Student: The target is the host cell attachment protein from Sphingomonadales: MIIKSGALILVADGRKLMLLRNVGGATAPALAMLVEQEADNPRTHEQGSDRPGRTQSRFGERRSSYSDTDWQEQGEELFAHHAANVLENAAIDEPGSEIIVIADPRTLGELRNLYGKETTPRLKGEIAKDLTGYTSVALASAAIIEAVEAYEPA

The starting nanobody, numbered sequentially along its chain, is: QVQLAETGGGLVQPGGARTLSCAASESIDSIKLIGWYRQAPGKPRELVAEISPDGLTLYGDSLKGRFTISRDNAANTVNLQMNNLAPEDTALYYCNALGKEGKGGAAYWGQGTQVTVSS

Here is the predicted structure of the unmutated complex.
Amino acid sequence: MIIKSGALILVADGRKLMLLRNVGGATAPALAMLVEQEADNPRTHEQGSDRPGRTQSRFGERRSSYSDTDWQEQGEELFAHHAANVLENAAIDEPGSEIIVIADPRTLGELRNLYGKETTPRLKGEIAKDLTGYTSVALASAAIIEAVEAYEPA
Amino acid sequence: QVQLAETGGGLVQPGGARTLSCAASESIDSIKLIGWYRQAPGKPRELVAEISPDGLTLYGDSLKGRFTISRDNAANTVNLQMNNLAPEDTALYYCNALGKEGKGGAAYWGQGTQVTVSS
């Protein structure tokens, strides 16, 4: 499919997201990073500061009673809610932009129940790929552009 | 429609502490995700902290463990405890919520509360 100028692209998995915009043209896309976030909190989630209902771990105050696997699964569900919120806020800020979502199958399945009212009518493609693993914007952009241009909407 | 009202902003000295409170017009148990963002002059808006109805939390990378988000179901508020404040924490702090309304959720913002850390 074509990446129109100004299109918003969310790339996510259970722990990392990137939000990009095509600042180029449709025939020569150029992706600018708007948001890059990862579920990583070695200092920002210090559990020594207590309140009723306060955080007890990396992802929540109630994580201390769960196994490491349960921790990851619940954290990934929260991160999908966060990714949908990031996208909805971007959609509010950039009215009329087309939206493309690229995520691993599990995250994509969760996102489908979470898209906001500004996102839903502008969603033009959902691509079941995990493209969050790139270390540079240039490599990520090339992979994202290739995946979107090869995508055939149903 | 979810309405959000922030309180607790103001002037604070470096190293000080402050608690922000976000009151919601709906039960915070019905809101999928509620939390805090901040925006300093000339900078993009950034995540501070978010909390789900189950008490799962997510923190922004730049906070270095100084901030704690919590729910107060009796008061129907989401609170942000900020410790060891520095001039870099000077910003307009916004409450944000992703609601459970109908055909997908909607994002709602408060008007913001200013926190100013004197140099």

Tutor: Every structure here, and every verdict on whether binding rises, falls or holds, is computed rather than measured.

Student: Is the variant with binder substitutions E50->N, T57->L and K103->Q predicted to be the better binder?

Tutor: No, predicted worse. In CDR2, E50 hydrogen-bonds to target H82 and N85, while T57 bonds to the backbone of target F59 and G60. K103 in CDR3 has no steady contact. The variant cannot be placed confidently, so its new contacts are unknown, though the shorter asparagine may fall short of E50's partners.

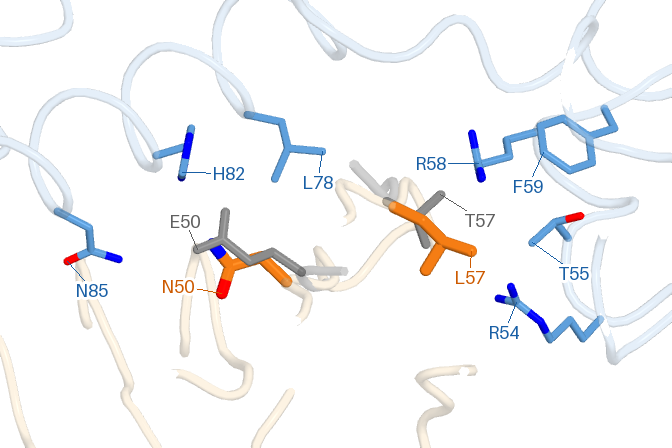
T57->L and E50->N near target F59, H82 and N85, with old side chains gray, new ones orange and target residues blue. These views use one predicted model apiece and draw its polar contacts as dashes; the text counts only contacts that most of the models share.

Student: If we make L58->N alone, do we lose predicted affinity?

Tutor: Yes, predicted affinity falls. Binder L58 in CDR2 rests against target H82, and with asparagine no reliable pose emerges. A small polar amide probably cannot replace leucine's hydrophobic contact with that ring.

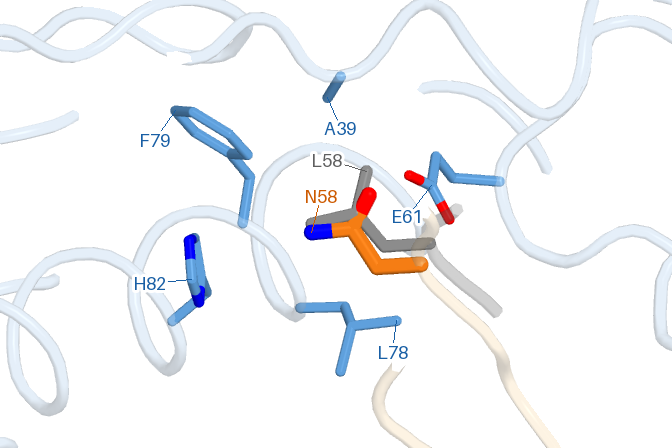
L58->N near target L78, F79 and H82.

Student: Is the E50->D, L58->Y, Y59->K variant expected to bind less well than the running best?

Tutor: Yes, weaker binding is predicted, and the pose is uncertain. Two binder residues touching target H82 change together: aspartate shortens the reach at 50, and tyrosine adds bulk at 58. Either could be responsible, and binder Y59 has no steady contact to lose.

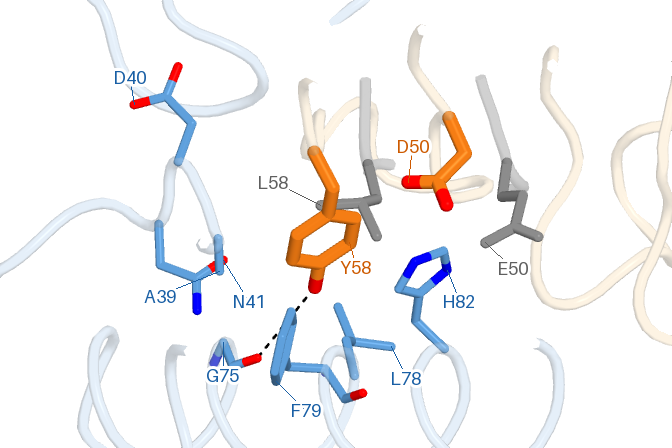
L58->Y and E50->D near target L78, F79 and H82.

Student: Is D54->F with L56->R and T57->Q a predicted upgrade?

Tutor: No, a downgrade. In the binder's CDR2, D54 only grazes target R62, L56 lies against target Q74 and L78, and T57 bonds to the target backbone. No dependable pose shows what replaces them, but a charged arginine may suit leucine's spot poorly.

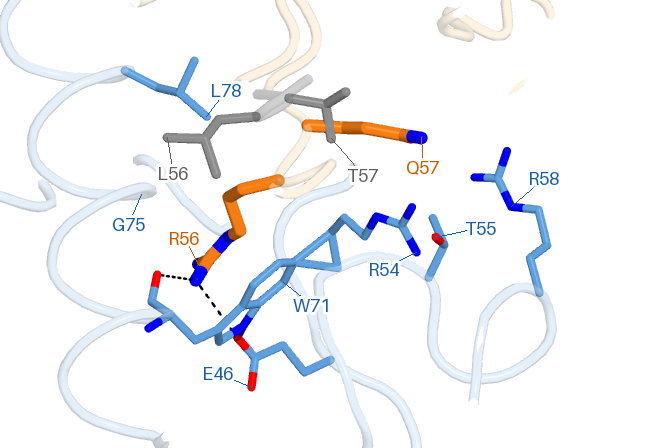
L56->R and T57->Q near target W71, G75 and L78.

Student: Is the L33->T, S52->T, N96->L variant predicted to bind better?

Tutor: No, predicted worse, again without a trustworthy pose. Binder L33 in CDR1 covers target H81 and H82, S52 brushes target L78, and N96 in CDR3 hydrogen-bonds to target N85. Threonine offers less hydrophobic surface at 33, and leucine's side chain cannot make that bond, so either loss could matter.

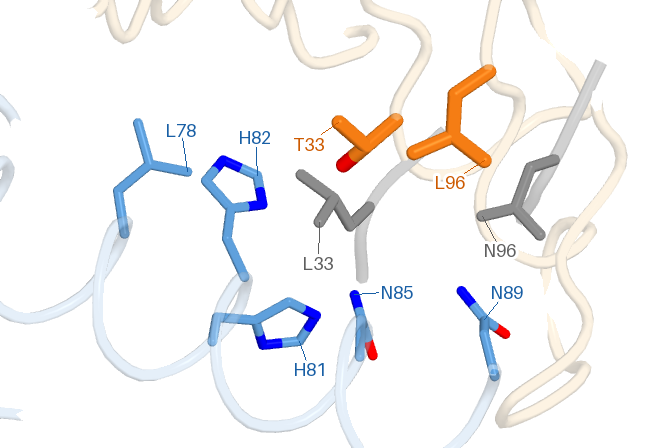
L33->T and N96->L near target H81, H82 and N85.

Student: Does K32->I cost us predicted affinity?

Tutor: No, we gain a lot in the prediction, and this becomes the running best. Both residues, in CDR1, lie against target H81, but compact, uncharged isoleucine plausibly suits the ring better than flexible, charged lysine. The pose also shifts. Binder G105 trades its backbone bond with target K117 for bonds with L114 and Y115, binder K100 reaches the backbone of target N113, and binder A106 leaves K117.

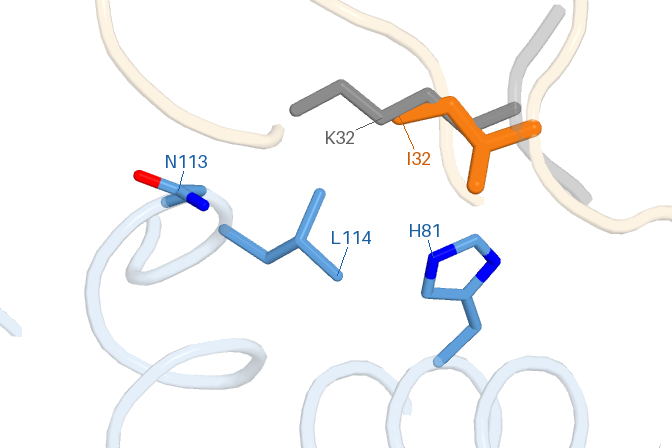
K32->I near target H81, N113 and L114.

Student: Is the D54->R variant expected to bind less well than the running best?

Tutor: No, comparable binding is expected. Binder D54 has no steady partner in this pose, whereas arginine forms a salt bridge with target E77, and binder E50 gains a bond to target N85. Exposed charge pairs often earn little against water, which may apply here. The substitution is not kept.

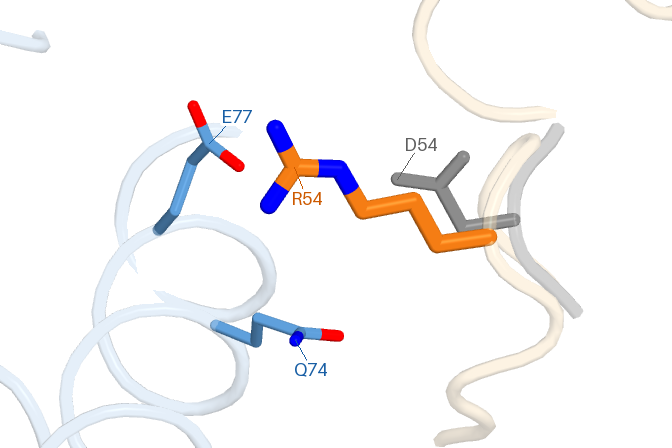
D54->R near target Q74 and E77.

Student: Is T57->G with L58->P and L98->Q an upgrade in the model?

Tutor: No, a large downgrade, with no credible pose. Binder T57 now only skims target L78, but L58 contacts target F79 and H82, and L98 in CDR3 rests on target N85. Both leucines go, and glycine beside proline may distort CDR2.

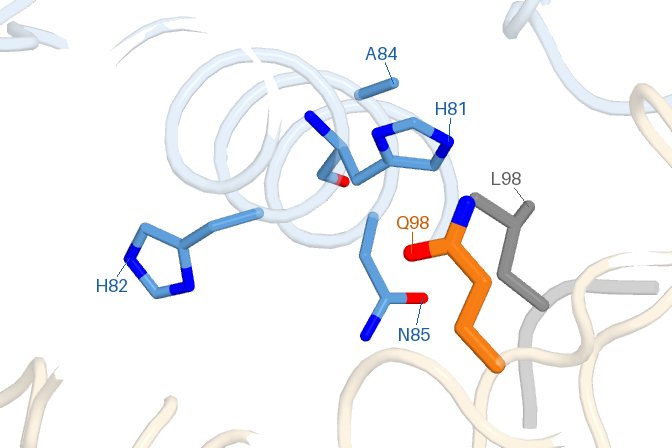
L98->Q near target H81, A84 and N85.

Student: Is the L58->I, L98->F, G105->N variant predicted to be the better binder?

Tutor: Yes, predicted better, and all three are carried forward. Binder I58 keeps target H82 and touches L78 instead of F79. F98 spreads from target N85 onto A84 and E88, as a broad ring can along a helix. N105 bonds to the backbone of target L114 and K117, and in the shifted pose binder E101 and A106 meet K117, while K100 loses target N113. The wider packing may help, but the credit cannot be divided.

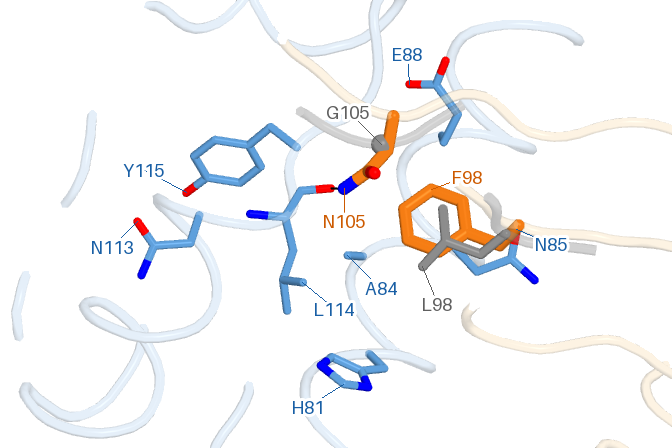
G105->N and L98->F near target A84, N85, E88 and L114.

Student: If we make I58->L, K100->R and N105->S, do we lose predicted affinity?

Tutor: No, predicted affinity is kept, and the running best stands. Binder L58 retains target H82, exchanging L78 for A39 and F79. R100 bonds to the backbone of target N113, where lysine had no steady contact, and S105 keeps asparagine's backbone partners and adds target Y115. However, binder E101 and A106 leave target K117, so gains and losses may cancel.

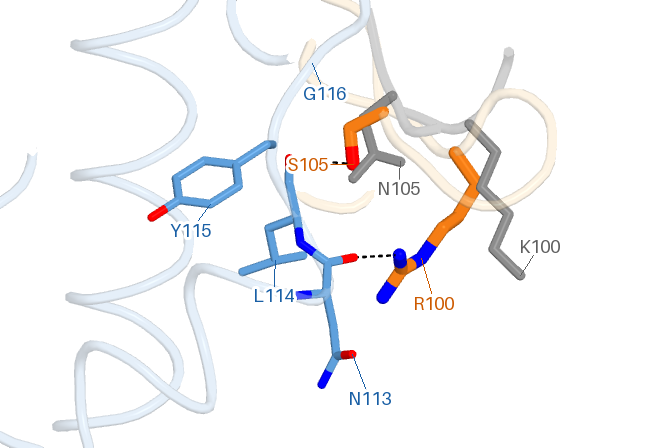
N105->S and K100->R near target N113, L114 and Y115.

Student: Is weaker binding expected from L33->W, L56->S and G104->R?

Tutor: Yes, much weaker binding is predicted. Binder W33 keeps target H81 and H82 and adds packing and a hydrogen bond at L78, while R104 reaches target K117 and T120, where glycine only brushed Y115. But S56 gives up target Q74, binder L47 and I58 lose H82 and L78 respectively, and framework R45 loses its salt bridge to target D93, although binder K64 gains one to D40. Tryptophan may be crowding out its neighbors.

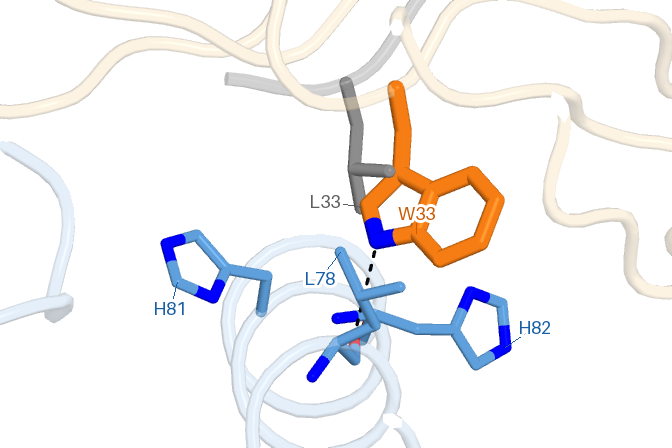
L33->W near target L78, H81 and H82.

Student: Is S52->D with D54->R and G55->S a predicted upgrade?

Tutor: Yes, an upgrade, and the new running best. Binder D52 sits against target L78, which serine only grazed. R54, unlike aspartate, lies along target Q74 and pairs with E77. Position 55 has no steady contact either way. Since D54->R alone was predicted neutral in an earlier background, the salt bridge may not be the whole explanation; its neighbors might help shape the loop.

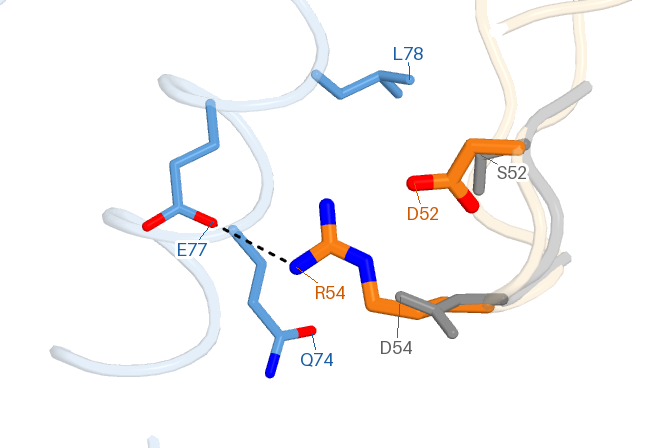
D54->R and S52->D near target Q74, E77 and L78.

Student: Is the R54->Q, L56->W, F98->Y variant predicted to bind better?

Tutor: No, predicted far worse. Binder Q54 loses target Q74 and E77, W56 keeps Q74 but loses target W71, and A107 comes off target E88. Y98 retains phenylalanine's packing and adds hydrogen bonds to the backbone of target L114 and G116. Those bonds may not repay burying a hydroxyl, or the CDR2 losses may dominate.

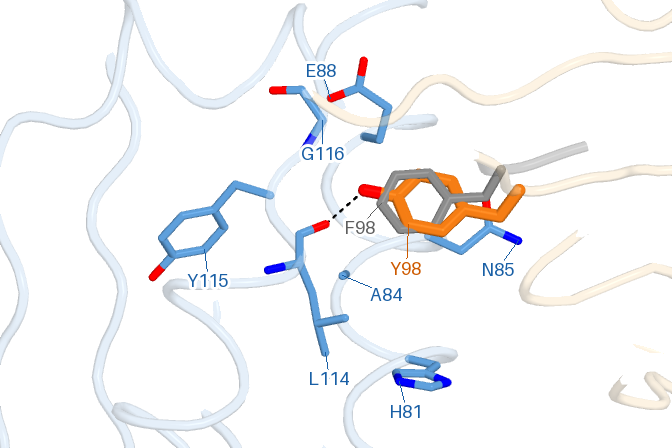
F98->Y near target N85, E88, L114 and G116.

Student: If we make I32->T, F98->S and A106->L, does computed affinity drop?

Tutor: Yes, predicted affinity falls sharply. Binder T32 still touches target H81, and L106 still touches target K117. S98, though, replaces the ring's packing on target A84, N85 and E88 with a hydrogen bond to N85. The pose moves, and binder E101 and N105 lose K117. Reduced hydrophobic cover at 98 and 32 is a plausible cause.

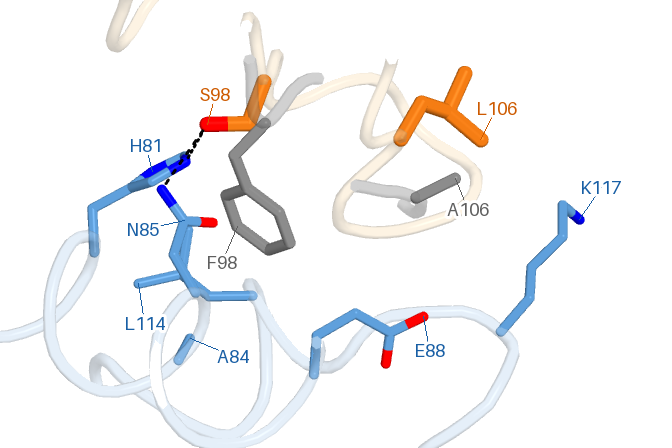
F98->S and A106->L near target A84, N85, E88 and K117.

Student: Is the N105->Q variant expected to bind less well than the running best?

Tutor: No, comparable binding is expected, so asparagine stays. Binder Q105 lies against target L114 instead of bonding to its backbone, and keeps the backbone-to-backbone bond with target K117. That bond needs no particular side chain, which may explain the tolerance.

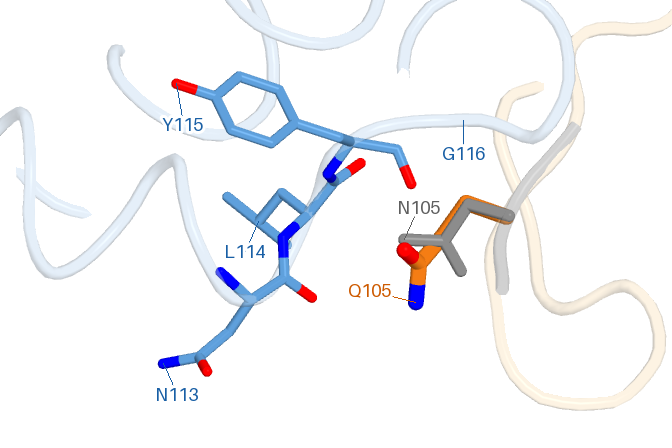
N105->Q near target L114, Y115 and G116.

Student: Is I31->M with S55->D and K100->R an upgrade in the prediction?

Tutor: No, more of a sidegrade, and it is not kept. None of these binder positions, one in each CDR, touches the target steadily before or after, which fits the unchanged outcome.

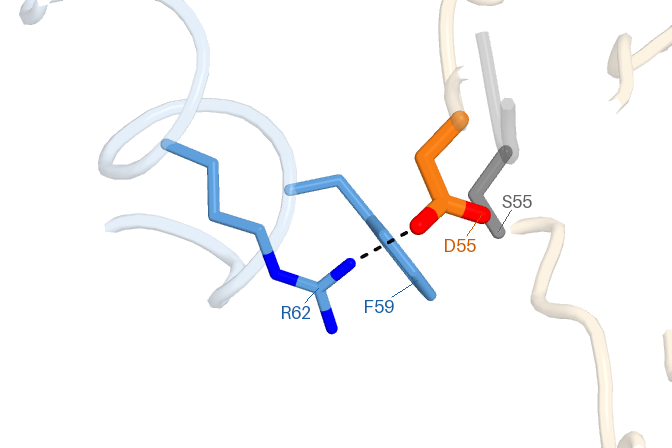
S55->D near target F59 and R62.

Student: Is the R54->E, N105->G, A107->G variant predicted to be the better binder?

Tutor: No, predicted worse. Binder E54 loses target Q74 and E77, and may be repelled by the latter. G105 keeps a backbone bond to target L114 but loses K117, and G107 merely skims target E88 and its neighbors, where alanine packed. Binder F98 gains target L114, but the two glycines may also loosen CDR3.

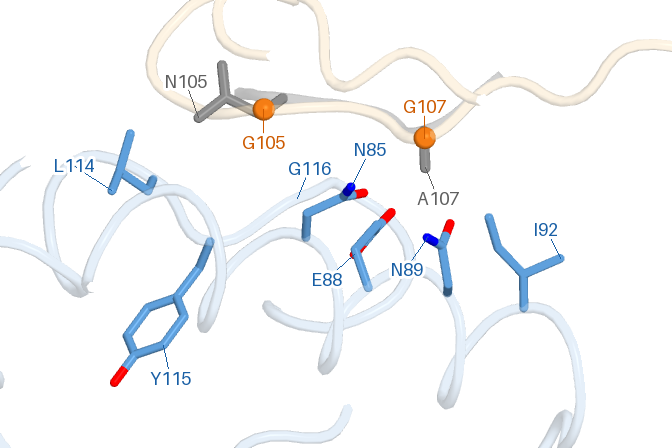
N105->G and A107->G near target E88, N89 and L114.

Student: Which design is best overall?

Tutor: The one combining K32->I, S52->D, D54->R, G55->S, L58->I, L98->F and G105->N. It has a confidently modelled interface and is predicted to bind far better than the start: QVQLAETGGGLVQPGGARTLSCAASESIDSIILIGWYRQAPGKPRELVAEIDPRSLTIYGDSLKGRFTISRDNAANTVNLQMNNLAPEDTALYYCNAFGKEGKGNAAYWGQGTQVTVSS

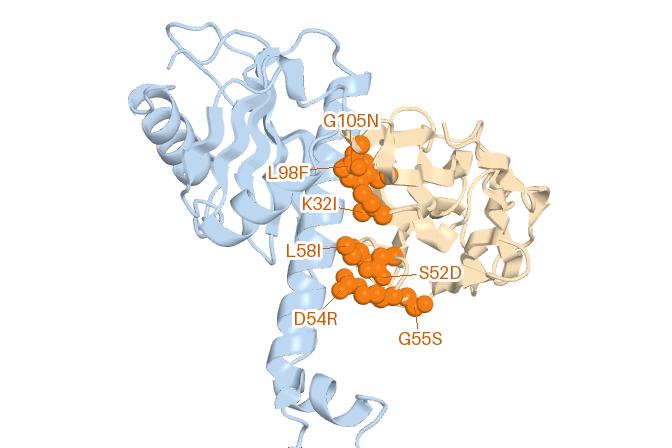
The whole final complex, with the target pale blue, the binder pale orange and the side chains that differ from the start as orange spheres.

Student: So what does this target want from a binder?

Tutor: The predictions favor hydrophobic cover along the target helix bearing L78, H81, H82 and N85. The clearest evidence is for isoleucine over lysine at binder 32, and leucine over asparagine at 58, where isoleucine also serves. The best design also has leucines at 33, 47 and 56, and phenylalanine at 98.

Polar contacts surround that cover. Binder E50 and N96 bond to target N85, E50 also to H82, and framework W109 to N89. Binder R45, R54 and E101 pair with target D93, E77 and K117 respectively. Binder 105 meets the backbone of the target loop at K117 and appears to accept several polar side chains.

The predictions argue against a small polar residue at binder 58. With less certainty, since these came in combinations, they also disfavor polar residues at 98, tryptophan at 33 or 56, shortening E50, and removing R54 once D52 and S55 are in place. Above all, they do not reliably reward an added hydrogen bond or salt bridge, especially when existing packing is lost.